# Minibinder design against an FAD-binding PCMH-type domain-containing protein

The starting design was a 77-residue, three-helix minibinder set against an FAD-binding PCMH-type domain-containing protein. All structures and binding effects described here were computed, not measured.

Starting design: MTKEEKKELLSFLERKYREFIERGESEFDALSYFKIVLKAVQKEMPVPWLMRVHSELYNAVMNGGDVEEVLRELEEE

Target: MEVNFRKLFKLRGLFNSKHMRPASFSVFRPLSLKEAVGVLSENDDAKVLAGGQSLIPMMKLRVFSPPKLVSLQRVKEIQPSISDEGNYISINSLTTYEDIAHNSDVRQKLPALAKAAGEVADQQIRNRGTIGGNVCHGDSAANLGVTLLALGATLVIEGVRGERKAGIDGFHTGPFSVALEHDEVVKRFEVPYDNSSKQTFMKISKTATTWPMASVAVNISVSGSTVAKARIALGVAGPTVLRAHRAEAYLEGKSLSADVVAKAAELAVDGLNPPSDIHADSEYRAHLLKVLTRRSLESLEV

This is the structural model for those sequences.
């Protein structure tokens, strides 16, 4: 295994002639979803840029190069769009963070999502980054993926046999992996809302423009004075965005008193093993997630 | 995982990044390509280190940082 990898990279270095370098990759830019899905379906070695499912194993990297890459940038059906459909807001995959952060319907009905989008980097980056890219890259620190998990988003996915819908729960299947078939493309997100929902997004990072050390999104529905449904999503809590299922189950049927909130925060991080890196160790991240969970629940006016 | 294996992967990523930029492709597409490569090598290299490489590159692109400098810094570790 290690021997083959070293030989592969070493041989590429030895045979790398700038005068005779083979084409590195080709980029196909379909104008329609049917065209995009068709190319992916007909070419097992084709891969989507900005949100697709994964590559063939390392051993084929030499043979795989140049790969066929499919850019979704020109696909007509997924160009930026945000519309209120009455029970949910529909957001096309190429919609930018900046569009989401400043859309009046999102700010009014999905304030956690508007906040999460607005807290990405600076305006220049927000005008280029997309919701589709954010969710399909699957980084557990990604603001929109965490928030959509708390909001219970539905993904609308295009494939060769037409359109299907999948809940965001279980969409992130592991490091570098999402629940898409090779020839499928995420078309849009349908994000439900209702008047009983209270929601927020919070993160801790060293600066507004740096990597978050932890993040939490909460979405609480109430009936009278008690929690009817709770969704709590944790960022930078593991290899994927996670729901705090034990905390959620504990909250349902209860009022958000101080002792209930404290217990929910404890349950949210119980058994977590967040990543350790140069930014924060695992124990510290678990503490931050507990603090953010408590603060997020306390900030809700239920 | 050896220092040479890390250097070879990071040099490959740097070369592909430059190709994306020279072709006028976006940094977000380069980041997507990085994920493709990192997933392809995960059976051959430690997943925790690959996830760190991805996260550092993701942060650089998403916060307007210098992708080549991040790759160089990772290589020097």
């Amino acid at each position: 295994m290690e021997v083959n990898f070293r030989k592969l990279f070493k041989l590429r270095g030895l045979f790398n002639s700038k005068h005779m370098r083979p084409a590195s990759f080709s980029v196909f830019r379909p104008l329609s979803l049917k065209e995009a899905v068709g190319v992916l379906s007909e070419n097992d070695d084709a891969k989507v840029l900005a949100g697709g499912q994964s590559l063939i194993p390392m051993m084929k990297l030499r043979v795989f190069s140049p790969p066929k890459l499919v850019s979704l940038q020109r696909v007509k059906e997924i160009q930026p769009s945000i519309s209120d459909e009455g029970n949910y807001i529909s957001i096309n995959s190429l919609t930018t963070y900046e569009d989401i952060a400043h859309n009046s319907d999102v700010r009014q009905k999905l304030p956690a999502l508007a906040k999460a989008a607005g807290e990405v980097a600076d305006q220049q980056i927000r005008n280029r980054g997309t919701i589709g890219g954010n969710v399909c890259h699957g980084d557990s620190a990604a603001n929109l993926g965490v928030t959509l998990l708390a909001l219970g988003a539905t993904l609308v996915i295009e494939g060769v046999r037409g359109e299907r819908k999948a809940g965001i729960d279980g969409f992130h299947t592991g490091p570098f992996s999402v629940a898409l078939e090779h020839d499928e493309v995420v078309k849009r997100f349908e994000v439900p809302y209702d008047n009983s929902s209270k929601q927020t997004f919070m993160k801790i990072s060293k600066t507004a423009t740096t990597w978050p050390m932890a993040s939490v999104a909460v979405n609480i529905s109430v009936s009278g004075s008690t929690v009817a449904k709770a969704r709590i999503a944790l960022g930078v809590a593991g290899p994927t965005v996670l729901r705090a299922h034990r905390a959620e189950a504990y909250l349902e049927g209860k009022s958000l008193s101080a002792d209930v909130v404290a217990k929910a925060a404890e349950l949210a991080v119980d058994g977590l093993n967040p990543p350790s890196d140069i930014h924060a160790d695992s124990e510290y991240r678990a503490h931050l997630l507990k603090v953010l969970t408590r603060r997020s629940l306390e900030s809700l006016e239920v | 995982m050896t220092k040479e294996e890390k250097k070879e992967l990071l040099s490959f990523l740097e070369r592909k990044y430059r190709e994306f930029i020279e072709r006028g492709e976006s940094e977000f597409d380069a980041l997507s390509y990085f994920k493709i490569v990192l997933k392809a090598v995960q059976k051959e290299m430690p997943v925790p280190w690959l996830m760190r490489v991805h996260s550092e590159l993701y942060n650089a692109v998403m916060n307007g940082g210098d992708v080549e400098e991040v790759l160089r810094e990772l290589e020097e570790e």

Binder helix 1 leaned on target F25, helix 2 ran across target L49, H137 and F176, and helix 3 stretched from target F176 past D139 to W211 and Y97. Each round made changes to the template, the best binder up to that point.

## Round 1

Changing E to K at position 44 and M to E at position 62 improved predicted binding. Binder loop residue 44 moved from target M58 to F5. On helix 3, E62 kept methionine's packing against target Y97, added a hydrogen bond to it and reached V120. A carboxylate suits a tyrosine hydroxyl, but either change could have produced the gain. Both were carried forward.

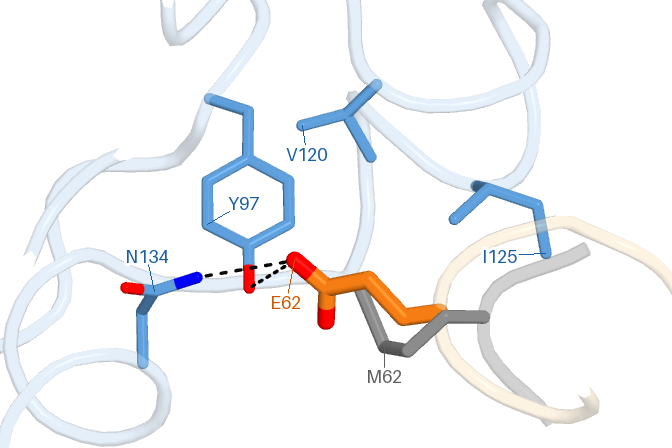
M to E at position 62, with the old side chain gray, the new one orange and target Y97, V120, I125 and N134 blue. Only one of the repeated predictions is pictured each time, with dashes for its possible hydrogen bonds; the text follows the consensus of the predictions, so the two can differ.

## Round 2

F to H at position 12, L to I at position 50 and G to S at position 64 had a strongly negative predicted effect. In the template, L50 rested on target F176, G64 grazed target A121 and I125, and F12 had no consistent partner. The variant could not be placed reliably, leaving the cause open, and was dropped.

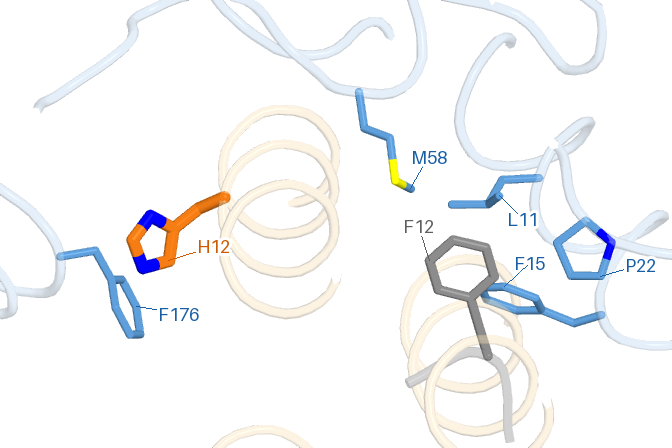
F to H at position 12, overlaid on the template's pose, with target L11, F15 and P22.

## Round 3

With E to A at position 8, F to Y at position 12 and V to L at position 41, predicted binding was essentially unchanged. The old side chains hardly engaged the target and the new ones found no lasting contact, which may explain the tolerance. Binder Q42 picked up target F176, but the template stayed.

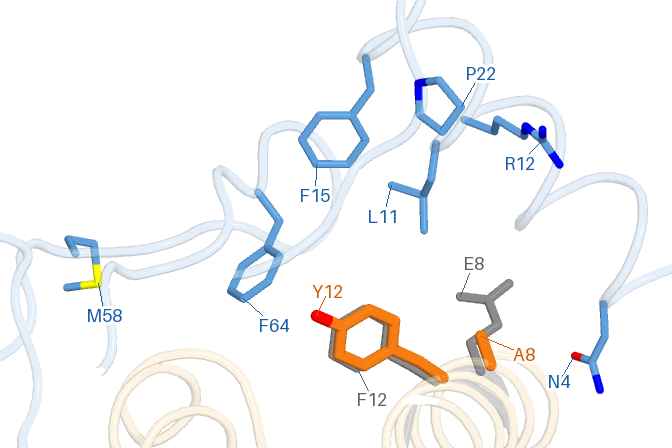
F to Y at position 12 and E to A at position 8, with target L11, R12 and F15.

## Round 4

I to V at position 36, K to R at position 39 and E to L at position 62 decreased predicted affinity and were discarded. No dependable pose emerged. Valine offers less reach toward target K47, and leucine cannot hydrogen-bond to target Y97, so either might have contributed.

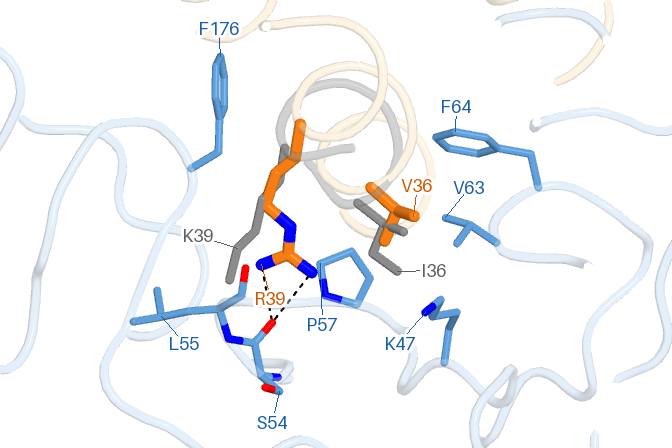
K to R at position 39 and I to V at position 36, with target K47, S54 and F176.

## Round 5

On its own, K to R at position 39 left predicted affinity about level. Arginine kept lysine's packing on target F176 and added hydrogen bonds to target S177 and the backbone of S54 and F176, while binder R52 and E56 parted from target D277. The extra bonds brought no net benefit, and the template was retained.

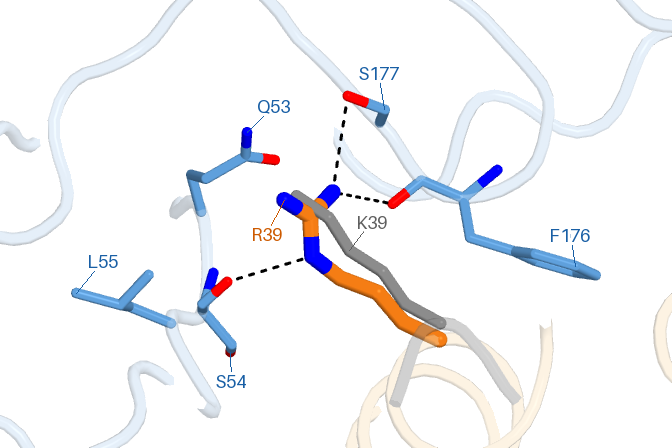
K to R at position 39, with target Q53, S54, F176 and S177.

## Round 6

Pairing K to R at position 39 with N to H at position 59 had a roughly neutral predicted effect. Arginine hydrogen-bonded to target Q53 and the same backbone sites, and histidine extended asparagine's contact with target W211 to P212. Again, a busier interface did not displace the template.

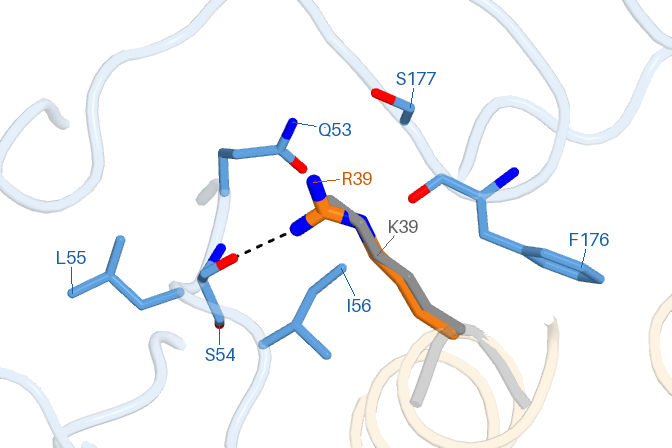
K to R at position 39, with target Q53, S54, I56 and F176.

## Round 7

E to I at position 8, E to N at position 56 and E to G at position 62 reduced predicted binding. The binder shifted, and its I8 settled against target L8, L11, R12 and F15. The hydrogen bonds from positions 56 and 62 to target H279 and Y97 vanished, possibly outweighing that packing. None of the changes was kept.

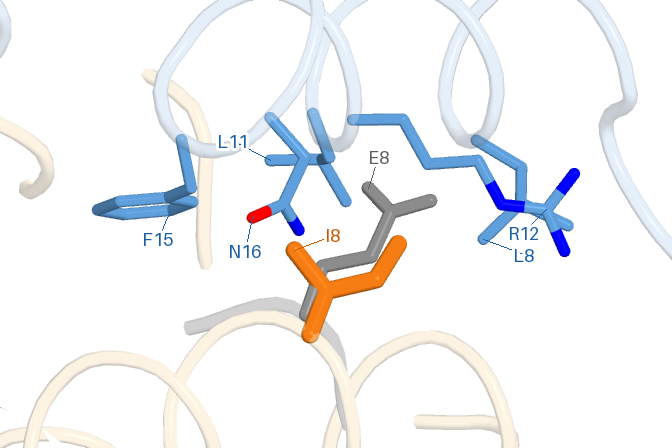
E to I at position 8, with target L8, L11, R12 and F15.

## Round 8

For I to M at position 36, K to R at position 39 and Y to F at position 58, the predicted effect was positive. The longer, flexible methionine reached beyond target K47 to S54, I56 and P67. Arginine hydrogen-bonded to target Q53, S177 and nearby backbone. Phenylalanine gave up tyrosine's bond to target N134 but added packing on H137 and A141.

Since arginine alone had been neutral, the gain probably needed at least one of the other changes. All three entered the template.

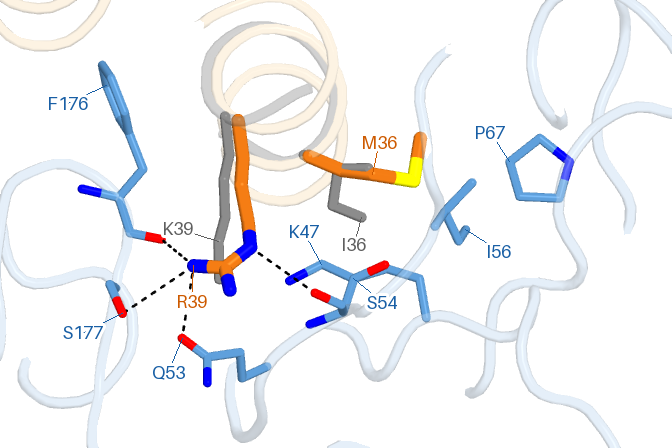
K to R at position 39 and I to M at position 36, with target K47, Q53, P67 and F176.

## Round 9

After D to Y at position 29 and E to Q at position 56, predicted affinity decreased sharply, and the template stood. Binder D29 had lain against target L49, while E56 had hydrogen-bonded to target H279 despite the like charge of nearby D277. Tyrosine may have been too bulky, but the variant's placement was too uncertain to tell.

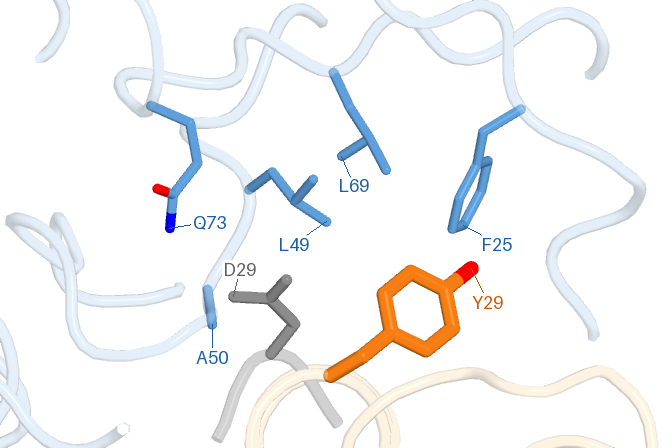
D to Y at position 29, with target F25, L49 and L69.

## Round 10

H to F at position 54 increased predicted affinity. The new ring lost histidine's hydrogen bonds to target H137 and D139 but still sat against both and F176. Elsewhere, binder S32 gained a hydrogen bond to target H137, and binder V47 regained target P175. The site apparently preferred a nonpolar ring, perhaps because it costs less to remove from water. This variant became the template.

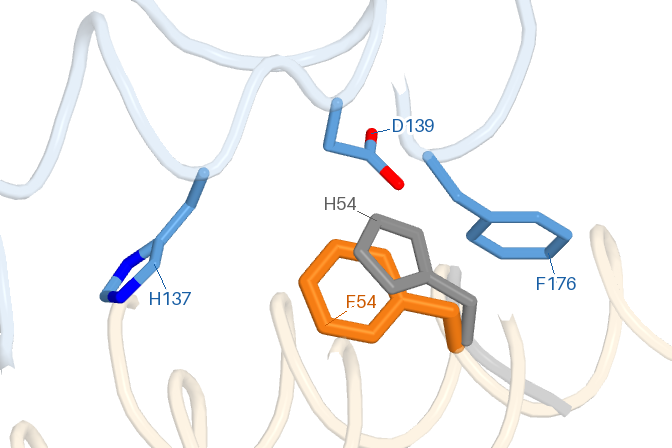
H to F at position 54, with target H137, D139 and F176.

## Round 11

R to E at position 23 with D to G at position 29 greatly reduced predicted binding. Position 23 lost its packing and backbone hydrogen bond with target F25, glycine let go of target L49, and the pose moved. Either loss could have loosened the interface, and neither change was kept.

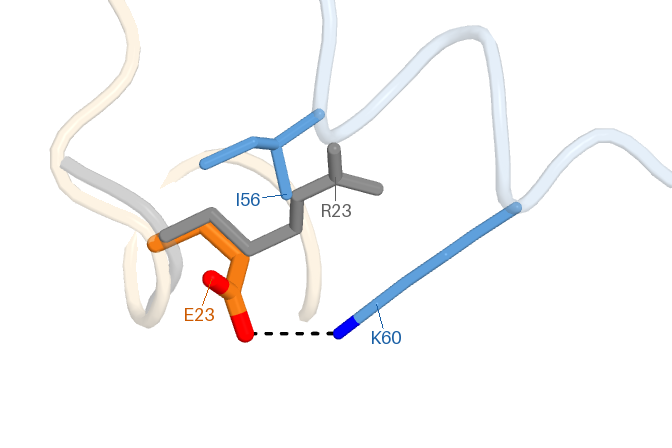
R to E at position 23, with the old binder overlaid on the new pose and target I56 and K60 shown.

## Round 12

The predicted effect of E to D at position 8 and S to Q at position 32 was strongly negative, so both were dropped. Position 8 traded target R12 for F15 and N16. Glutamine still bonded to target H137 but lost serine's bond to the A50 backbone, and binder R39 lost bonds to target Q53 and F176. Position 32 may need a small side chain, though it was not tested alone.

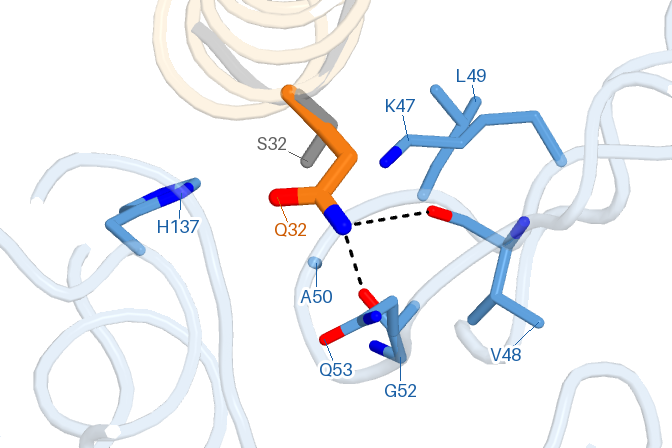
S to Q at position 32, with target K47, L49, A50 and H137.

## Round 13

Changing F to I at position 12 decreased predicted affinity. Both side chains touched target F15. Binder Y33 left target L69, while helix 1 gained hydrogen bonds to target S24 and F25, so the contacts offered no clear explanation. Phenylalanine stayed.

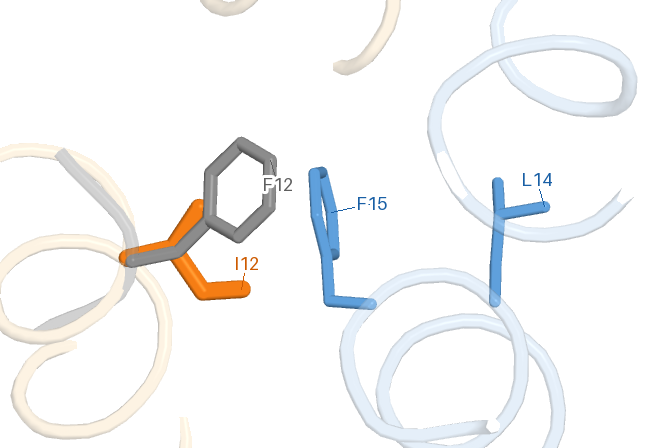
F to I at position 12, with target L14 and F15.

## Round 14

With F to Y at position 20, Q to H at position 42 and N to Q at position 59, predicted binding was much reduced. Binder F20 had rested on target F25 and L69, Q42 had brushed target P175 and F176, and N59 had met target W211. Without a trustworthy pose, the loss went unexplained. The template remained.

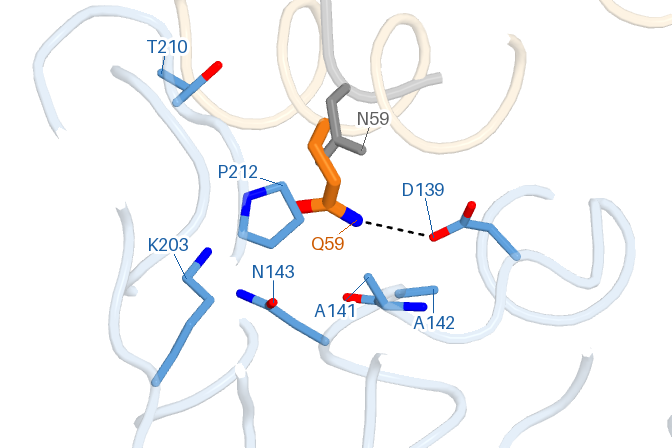
N to Q at position 59, with target D139, T210 and P212.

## Round 15

K to A at position 35 and R to G at position 52 caused a large decrease in predicted affinity and were set aside. The variant had no reliable pose. Alanine could not replace lysine's hydrogen bonds to the target backbone at C136 and H137, and glycine may have destabilized helix 3, although binder R52 had only skimmed the target.

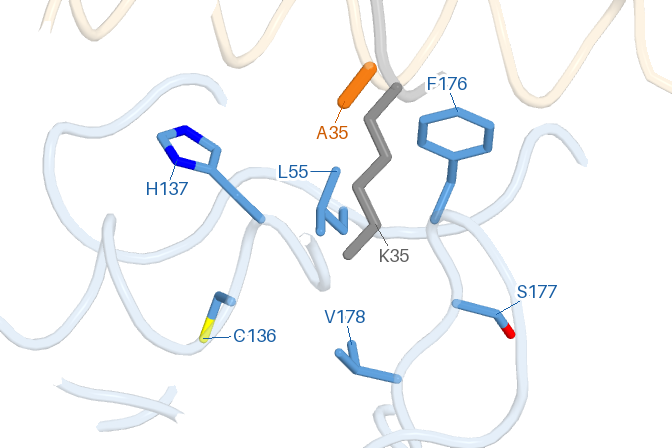
K to A at position 35, with target C136, H137 and F176.

## Round 16

E to W at position 8 had a strongly negative predicted effect and was not adopted. Glutamate had lain against target R12, whereas tryptophan found no stable partner. Binder M36 also lost target I56, and binder R39 its bond to target Q53. Lost charge pairing seems an incomplete explanation, since an earlier template had tolerated alanine here in round 3.

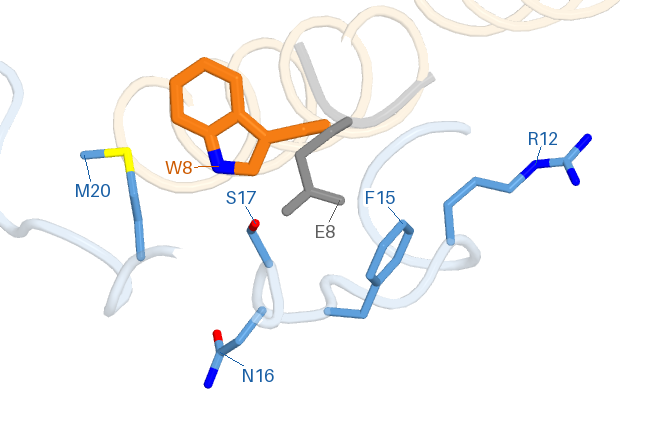
E to W at position 8, with target R12, F15 and N16.

## Final design

The best design came from round 10, with predicted binding greatly improved over the start. It carried M36, R39, K44, F54, F58 and E62.

Final sequence: MTKEEKKELLSFLERKYREFIERGESEFDALSYFKMVLRAVQKKMPVPWLMRVFSELFNAVENGGDVEEVLRELEEE

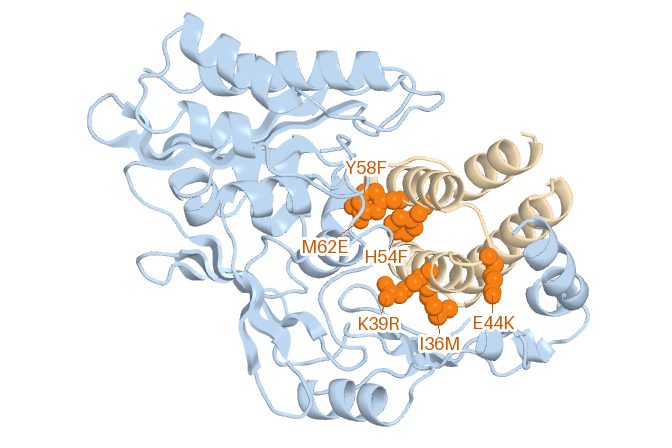
The final complex, with the target pale blue, the binder pale orange and side chains that differ from the start as orange spheres.

## What the predictions favored

The predictions favored nonpolar binder side chains around target H137 and F176: L31, L38, L50, M51, F54 and F58. Phenylalanine at 54 was the only change shown to help alone. Flexible M36, hydrogen-bonding R39 and aromatic F58 were favored as a group, as were K44 and E62, the carboxylate facing target Y97.

Around that core, the best design retained binder R23, the small S32 and K35, all hydrogen-bonded to target backbone, along with acidic E8, D29 and E56 and aromatic F12 and F20. The clearest things to avoid were tryptophan at 8 and isoleucine at 12. Variants that replaced the template's residue at 20, 23, 29, 32, 35, 50 or 56, or removed glutamate from 62, also had weaker predicted binding, though always alongside other changes.